The target was a bacterial BspA family leucine-rich repeat surface protein, or possibly one domain of it: MFDGARSFNQPLNSWNVSQVTNMSHMFAEAKSFNQPLDSWDTSNVTNMAGMFMEAKSFNQSLDSWNLTIREWKICFGD

The starting design was a 78-residue minibinder: SWLFRLARRVIPALKKEIKITKSKRDRRRYIRLAKKMEKMVKDPNAPDSEAEALLNVFVEHAMRNRNLMRALIQLMKQ

Structure prediction before any mutation:
Amino acid sequence: MFDGARSFNQPLNSWNVSQVTNMSHMFAEAKSFNQPLDSWDTSNVTNMAGMFMEAKSFNQSLDSWNLTIREWKICFGD
Amino acid sequence: SWLFRLARRVIPALKKEIKITKSKRDRRRYIRLAKKMEKMVKDPNAPDSEAEALLNVFVEHAMRNRNLMRALIQLMKQ
């Protein structure tokens, strides 16, 4: 989704994502992205695979998403 | 398995936090978890389900401890 978005780093916490079901690879390789996402309602999301794969700068808490260890691993991919 | 590899890296993060945690209740919980994880990683017959359960306890602690949350994110990015 943000392929080639190496410099993207804009606030997104105000976005309404409550109806989103697929966040697969949304920030994959977004190497400069480091904005809070803790206000996002991810309760309808069924696919987070690789969401933060190679997101080297990302360092924000996702505790409000209530992720299990498997979901944490899925989000960051390989 | 990736669960056991992650558990081996979580153990040092717990031990670092044990040294600085001021809450006796939290420190006791972290010590107990670290001991269980150490025993598990040395057991060649330990199932993946045991590693997953202990790692989910670590995630629960990280939800209430900023240093552990930062460690979790760093470990996921590796």

The site comprised a target loop running from Lys56 through Asn59 to Ser61, and a helical region bearing Asp63, Ile69, Arg70, Trp72, Lys73 and Phe76. The binder's first and third helices gathered around target Ile69, while its fourth lay across target Trp72 and Phe76 and reached the loop. All structures and binding outcomes here were computed, not measured. Each mutant was compared with the parent sequence, meaning the best design up to that point.

The first mutant changed binder Met69 to Asn, Leu72 to Val and Met76 to Phe, and was predicted to bind far more weakly. It had no reliable docked position. All three original helix 4 side chains had rested on target Trp72, so shortening two and stiffening the third may have spoiled the fit around the indole.

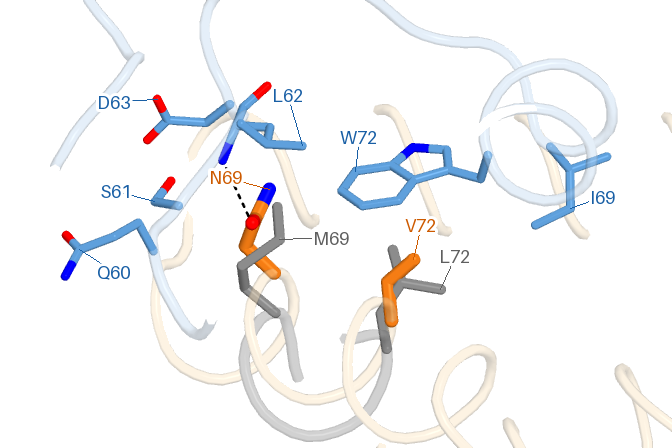
Met69 to Asn and Leu72 to Val near target Asp63 and Trp72, with old side chains gray, new ones orange and target residues blue. The close-ups each come from a single predicted structure, whose polar contacts are dashed; the discussion ignores those that don't recur across predictions.

With Trp2 to Lys, Leu3 to Phe, Leu72 to Ile and Ile73 to Leu, the modelled interaction got much weaker. Binder Trp2 had covered target Ile69, Arg70 and Lys73, where lysine would add a charge beside two basic residues. The two isomer swaps also reshaped the surface facing target Trp72, so the cause remained uncertain.

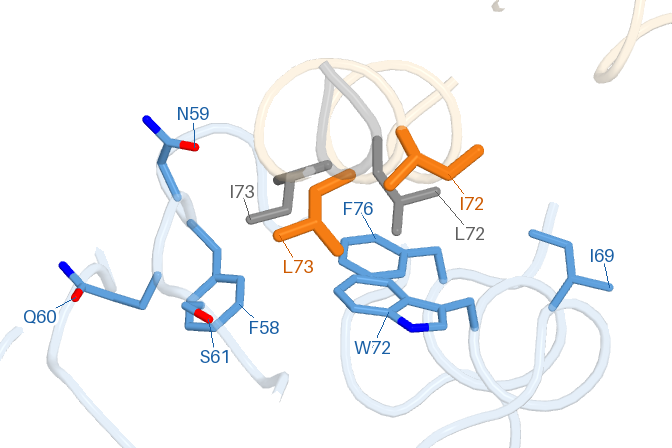
Ile73 to Leu and Leu72 to Ile, overlaid on the parent pose near target Asn59 and Trp72.

Leu55 to Trp with Lys77 to Glu had a strongly negative predicted effect. Binder Leu55 had sat against target Ile69, and Lys77 had hydrogen-bonded to the backbone of target Lys56 and Phe58. Glutamate cannot donate such bonds to carbonyls, which may help explain why no convincing complex formed.

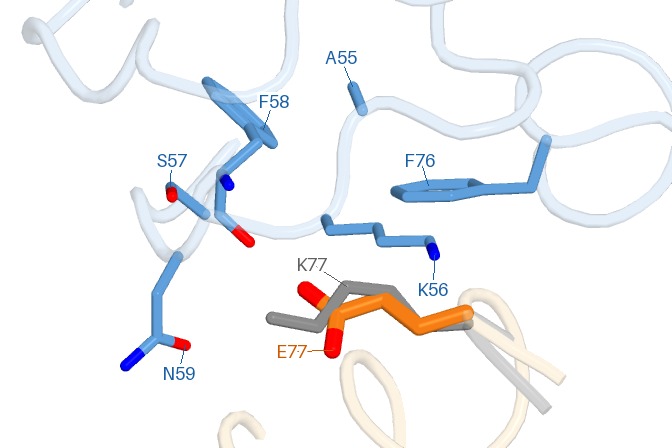
Lys77 to Glu, overlaid on the parent pose near target Lys56 and Phe58.

A mutant combining Leu3 to Phe, Glu52 to Arg, Leu55 to Met and Ile73 to Tyr was predicted to bind much more weakly. Binder Glu52 had formed a salt bridge with target Arg70, and arginine would turn attraction into repulsion. Tyrosine might also have crowded target Asn59 and Trp72, which binder Ile73 had touched.

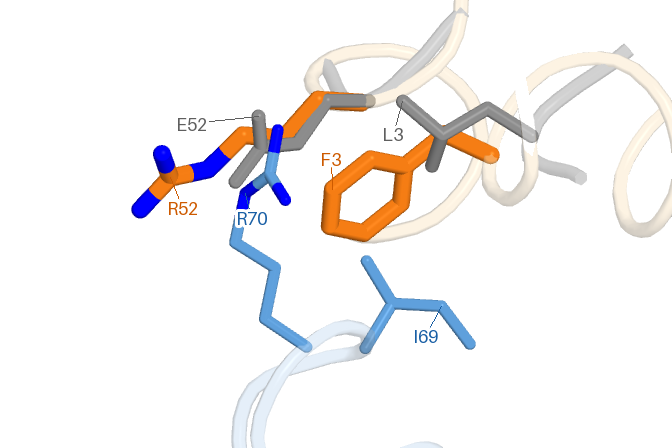
Glu52 to Arg and Leu3 to Phe, overlaid on the parent pose near target Ile69 and Arg70.

Trp2 to Leu, Leu6 to Phe and Leu55 to His together made the modelled interaction far weaker. Each original side chain had contacted target Ile69, so the swaps probably disrupted a shared hydrophobic cradle.

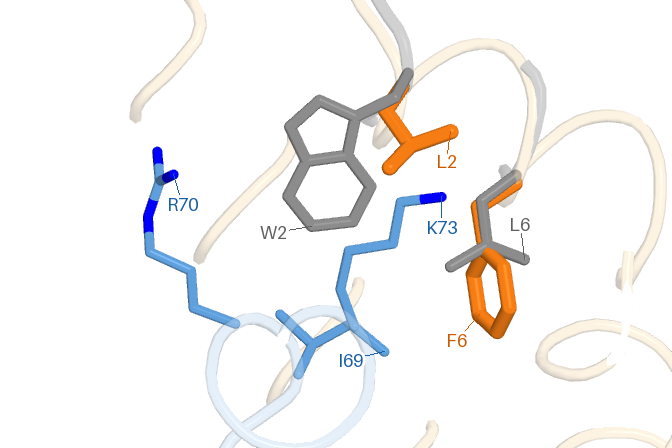
Trp2 to Leu and Leu6 to Phe, overlaid on the parent pose near target Ile69, Arg70 and Lys73.

For Leu55 to Tyr alone, the predicted effect was sharply negative. This one helix 3 swap left the binder without a dependable pose, suggesting that the space against target Ile69 suited leucine's particular size and branching.

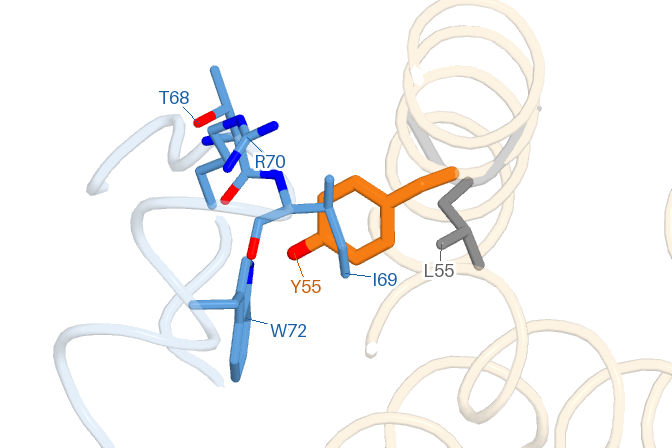
Leu55 to Tyr, overlaid on the parent pose near target Ile69 and Trp72.

Changing Glu52 to Leu, Leu72 to Gln and Lys77 to Arg gave a mutant expected to bind far more weakly. It gave up the charge pairing with target Arg70 and put an amide where leucine had met target Trp72. Arginine stayed positive, but its broad tip might not have matched the backbone that lysine reached.

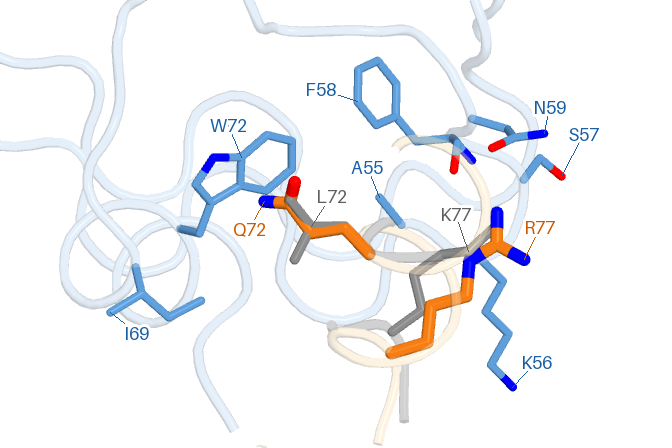
Lys77 to Arg and Leu72 to Gln, overlaid on the parent pose near target Lys56, Phe58 and Trp72.

The modelled interaction got much weaker with Glu52 to Thr, Val59 to Tyr and Met69 to Leu. Binder Val59 had nestled against target Ile69 and Trp72, perhaps leaving little room for a ring, and threonine could not form the salt bridge. The contribution of Leu69 was unclear.

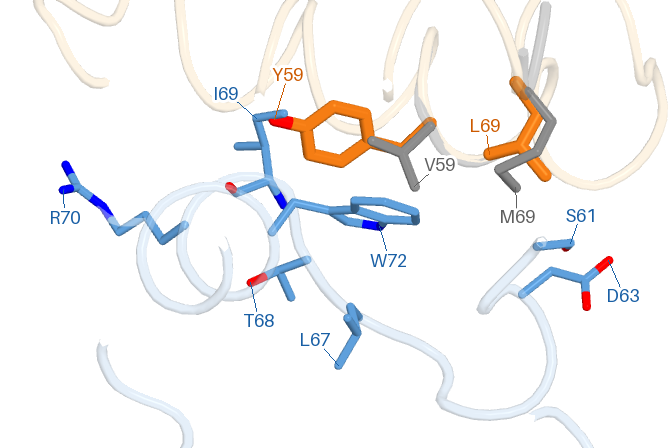
Val59 to Tyr and Met69 to Leu, overlaid on the parent pose near target Asp63, Ile69 and Trp72.

Ala13 to Val with Arg70 to Ser was predicted to bind more tightly, and became the parent sequence. Binder Arg70 had only grazed target Asn59, whereas the short serine hydrogen-bonded to it, and binder Lys77 gained packing against target Lys56. Position 13, in helix 1, made no lasting target contact. Serine was thus the likelier contributor, though it was not tested alone.

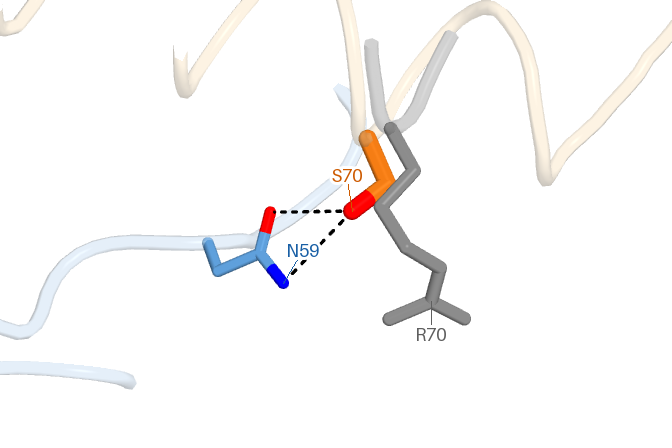
Arg70 to Ser beside target Asn59.

Ile73 to Thr and Met76 to Tyr had a large negative predicted effect. Both original binder residues had lain against target Trp72 and Phe76. A smaller polar side chain next to a bulky ring presumably fitted that aromatic surface poorly.

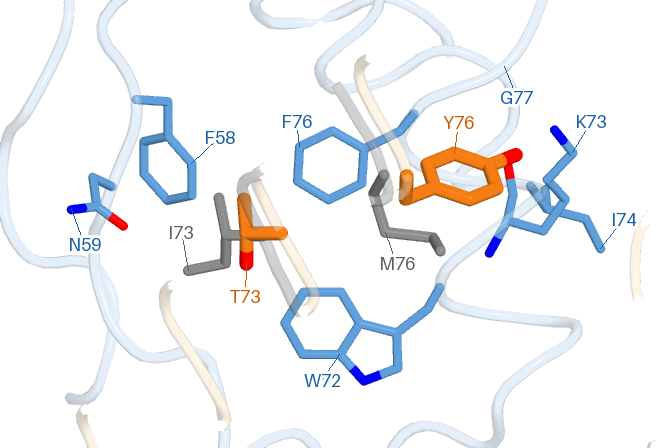
Met76 to Tyr and Ile73 to Thr, overlaid on the parent pose near target Trp72 and Phe76.

With Met63 to Tyr, in the binder loop before helix 4, the modelled interaction got stronger, and the swap was kept. Methionine had touched target Asp63 and Asn66. Tyrosine retained both, reached target Leu62, and hydrogen-bonded to target Trp72 and the Leu67 backbone. These additions apparently outweighed binder Met69 losing touch with target Asp63.

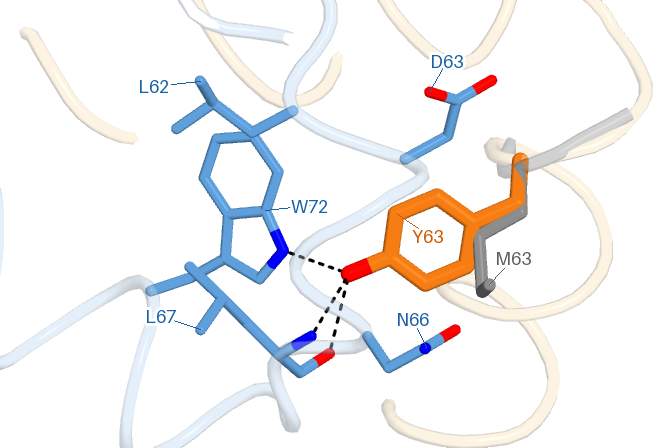
Met63 to Tyr among target Leu62, Asp63, Asn66, Leu67 and Trp72.

The predicted effect of Met37 to Leu, Gln74 to Glu and Met76 to Leu was positive, and all three were carried forward. Binder Glu74 hydrogen-bonded to target Asn59, which glutamine had only brushed, and Ser70 added a backbone bond to the same residue. Leu76 extended methionine's packing on target Trp72 and Phe76 to Lys73, although binder Leu72 slipped off Trp72. Position 37, in helix 2, made no steady contact. The credit could not be divided.

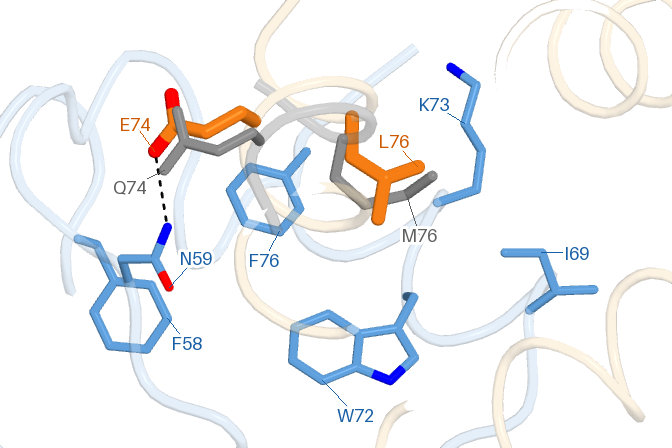
Met76 to Leu and Gln74 to Glu near target Asn59, Trp72, Lys73 and Phe76.

A mutant with Leu3 to Val, His61 to Tyr, Tyr63 to Phe and Met69 to Gln was predicted to bind more tightly and took over as the parent sequence. Binder Phe63 lost tyrosine's hydrogen bonds and touched only target Asp63. Gln69, however, still lay on target Trp72 and now bonded to Asp63 and the Leu62 backbone, possibly compensating. The backbone of binder Arg64 also engaged target Asp63, while binder Val59 and Arg66 gained packing and Ile73 lost its contact with target Gln60. Neither Val3 nor Tyr61 made a stable target contact.

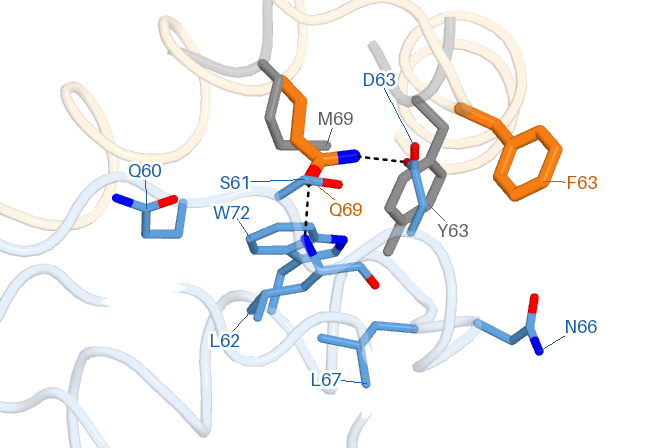
Tyr63 to Phe and Met69 to Gln near target Leu62, Asp63 and Trp72.

Phe63 to Lys, Ser70 to Asn, Glu74 to Gln and Leu76 to Met left the modelled interaction far weaker. The complex still formed, and binder Lys63 even bonded to target Asn66. But positions 70 and 74 now merely skimmed target Asn59, and binder Arg66 lost a hydrogen bond to it as well. Met76 no longer reached target Lys73, and binder Arg64 let go of Asp63. The unravelling around Asn59 seemed the likeliest cause.

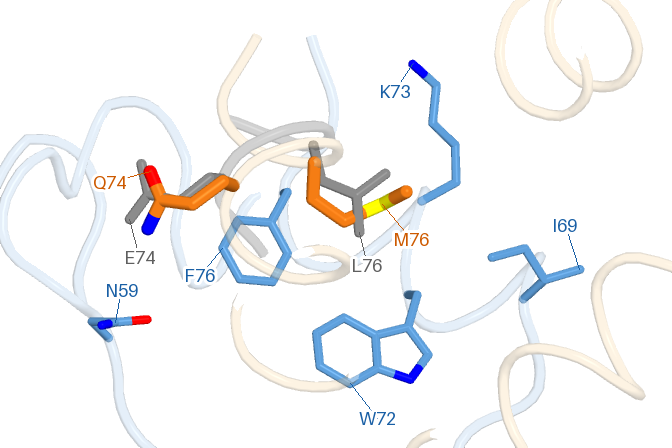
Leu76 to Met and Glu74 to Gln near target Asn59, Lys73 and Phe76.

Glu52 to Lys with Leu55 to Ala was expected to bind much more weakly. No credible pose remained, plausibly because a positive charge now faced target Arg70 and alanine was too short to cover target Ile69.

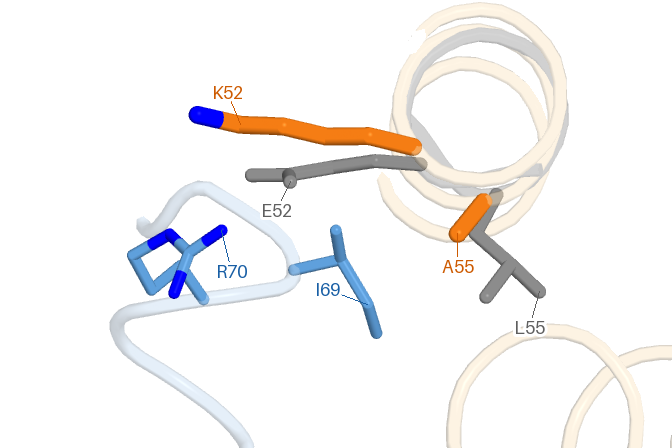
Glu52 to Lys and Leu55 to Ala, overlaid on the parent pose near target Ile69 and Arg70.

On its own, Lys77 to Phe had a strongly negative predicted effect. A ring might have packed against target Phe76, as lysine's chain did, but could not hydrogen-bond to the backbone of target Lys56 and Phe58. The loss of a defined complex suggested that lysine served as an anchor.

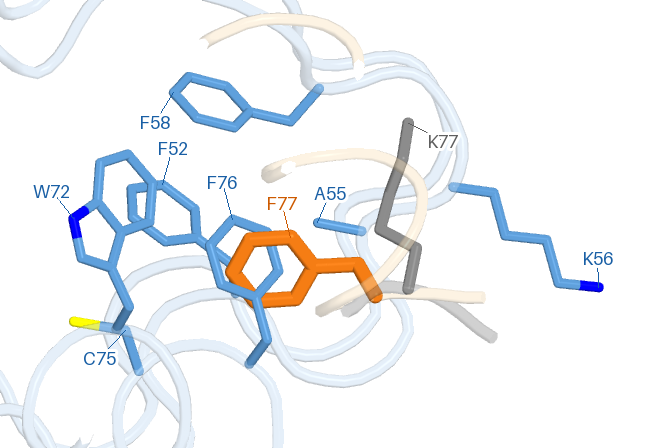
Lys77 to Phe, overlaid on the parent pose near target Lys56, Phe58 and Phe76.

After Phe63 to Ile, Leu76 to Tyr and Lys77 to Gly, the modelled interaction was much weaker. Glycine removed the same anchoring side chain, tyrosine may have crowded target Trp72 and Phe76, and isoleucine replaced the ring beside target Asp63.

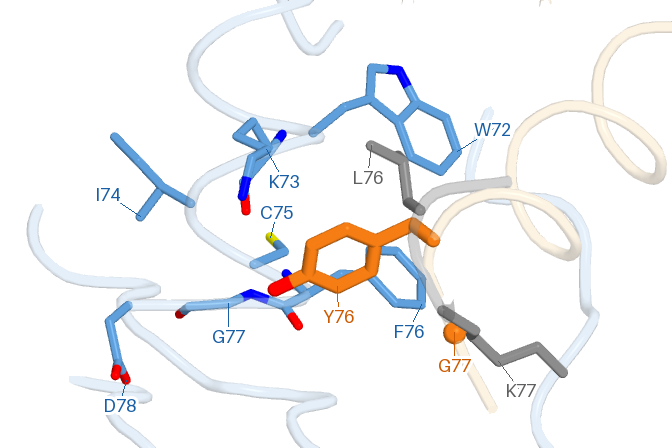
Leu76 to Tyr and Lys77 to Gly, overlaid on the parent pose near target Trp72, Lys73 and Phe76.

Asn56 to Asp left predicted binding essentially unchanged, and was not retained. Both versions of this helix 3 residue touched target Ile69 and bonded to its backbone, probably through the side-chain oxygen they share.

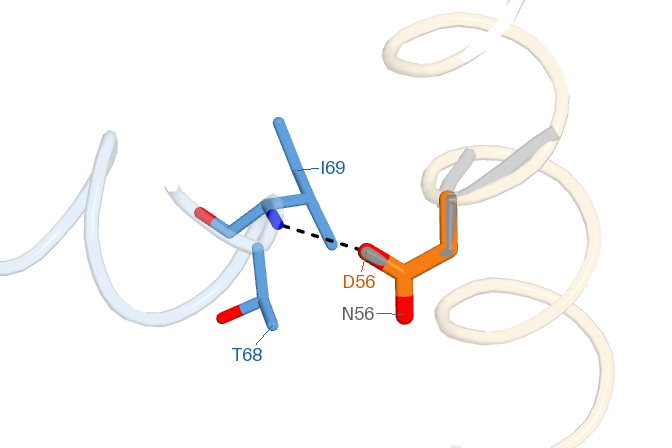
Asn56 to Asp beside target Thr68 and Ile69.

The mutant bearing Arg66 to His, Leu72 to Tyr and Leu76 to Glu was predicted to bind far more weakly and found no settled position. Binder Arg66 had bonded to target Asn59, which histidine might not reach. Leu72 had contacted target Ile69 and Trp72, and Leu76 the target's aromatic pair, so added bulk and charge there probably hurt too.

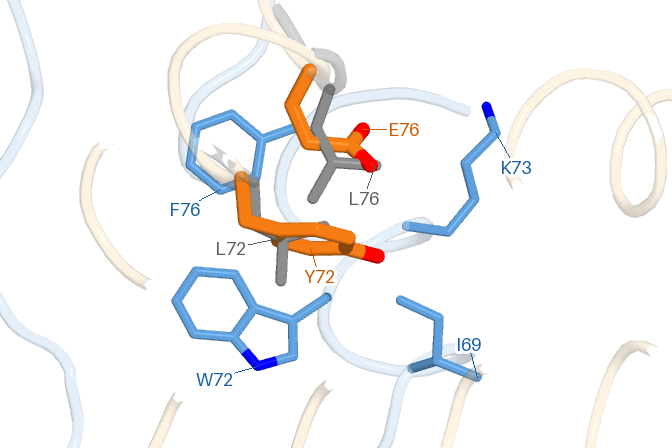
Leu76 to Glu and Leu72 to Tyr, overlaid on the parent pose near target Ile69, Trp72 and Phe76.

The best design was therefore the mutant that introduced Phe63 and Gln69. It had a confidently modelled interface and was predicted to bind far more tightly than the start: SWVFRLARRVIPVLKKEIKITKSKRDRRRYIRLAKKLEKMVKDPNAPDSEAEALLNVFVEYAFRNRNLQSALIELLKQ

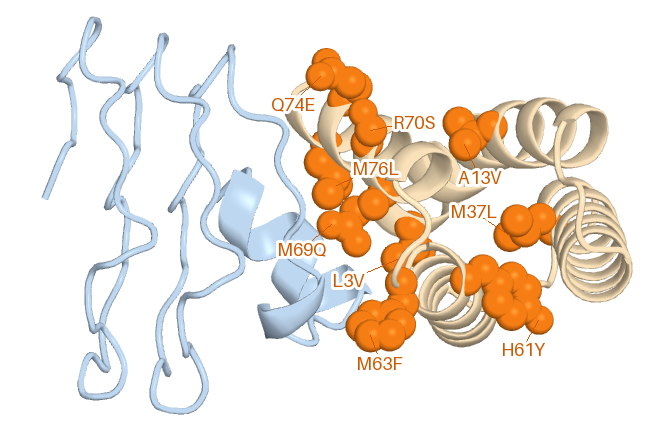
The final complex, with the target pale blue, the binder pale orange and side chains differing from the start as orange spheres.

Overall, the predictions favored a closely fitted hydrophobic core with polar contacts along its edge. Target Ile69 was best served by binder Trp2, Leu6, Leu55 and Val59, and the Trp72 and Phe76 surface by aliphatic Leu72, Ile73 and Leu76. On the polar side, the preferred binder had Glu52 opposite target Arg70, Asn or Asp at 56 for the Ile69 backbone, and Lys77 for the backbone of Lys56 and Phe58. Target Asn59 favored hydrogen-bonding partners in binder Arg66, Ser70 and Glu74, and target Asp63 an aromatic at binder position 63 with Gln69 nearby.

The clearest things to avoid were tyrosine at binder position 55 and phenylalanine at 77, each tested alone. The predictions also disfavored losing the acid at 52 and placing rings or polar groups at 72, 73 and 76, though that evidence came only from combined swaps.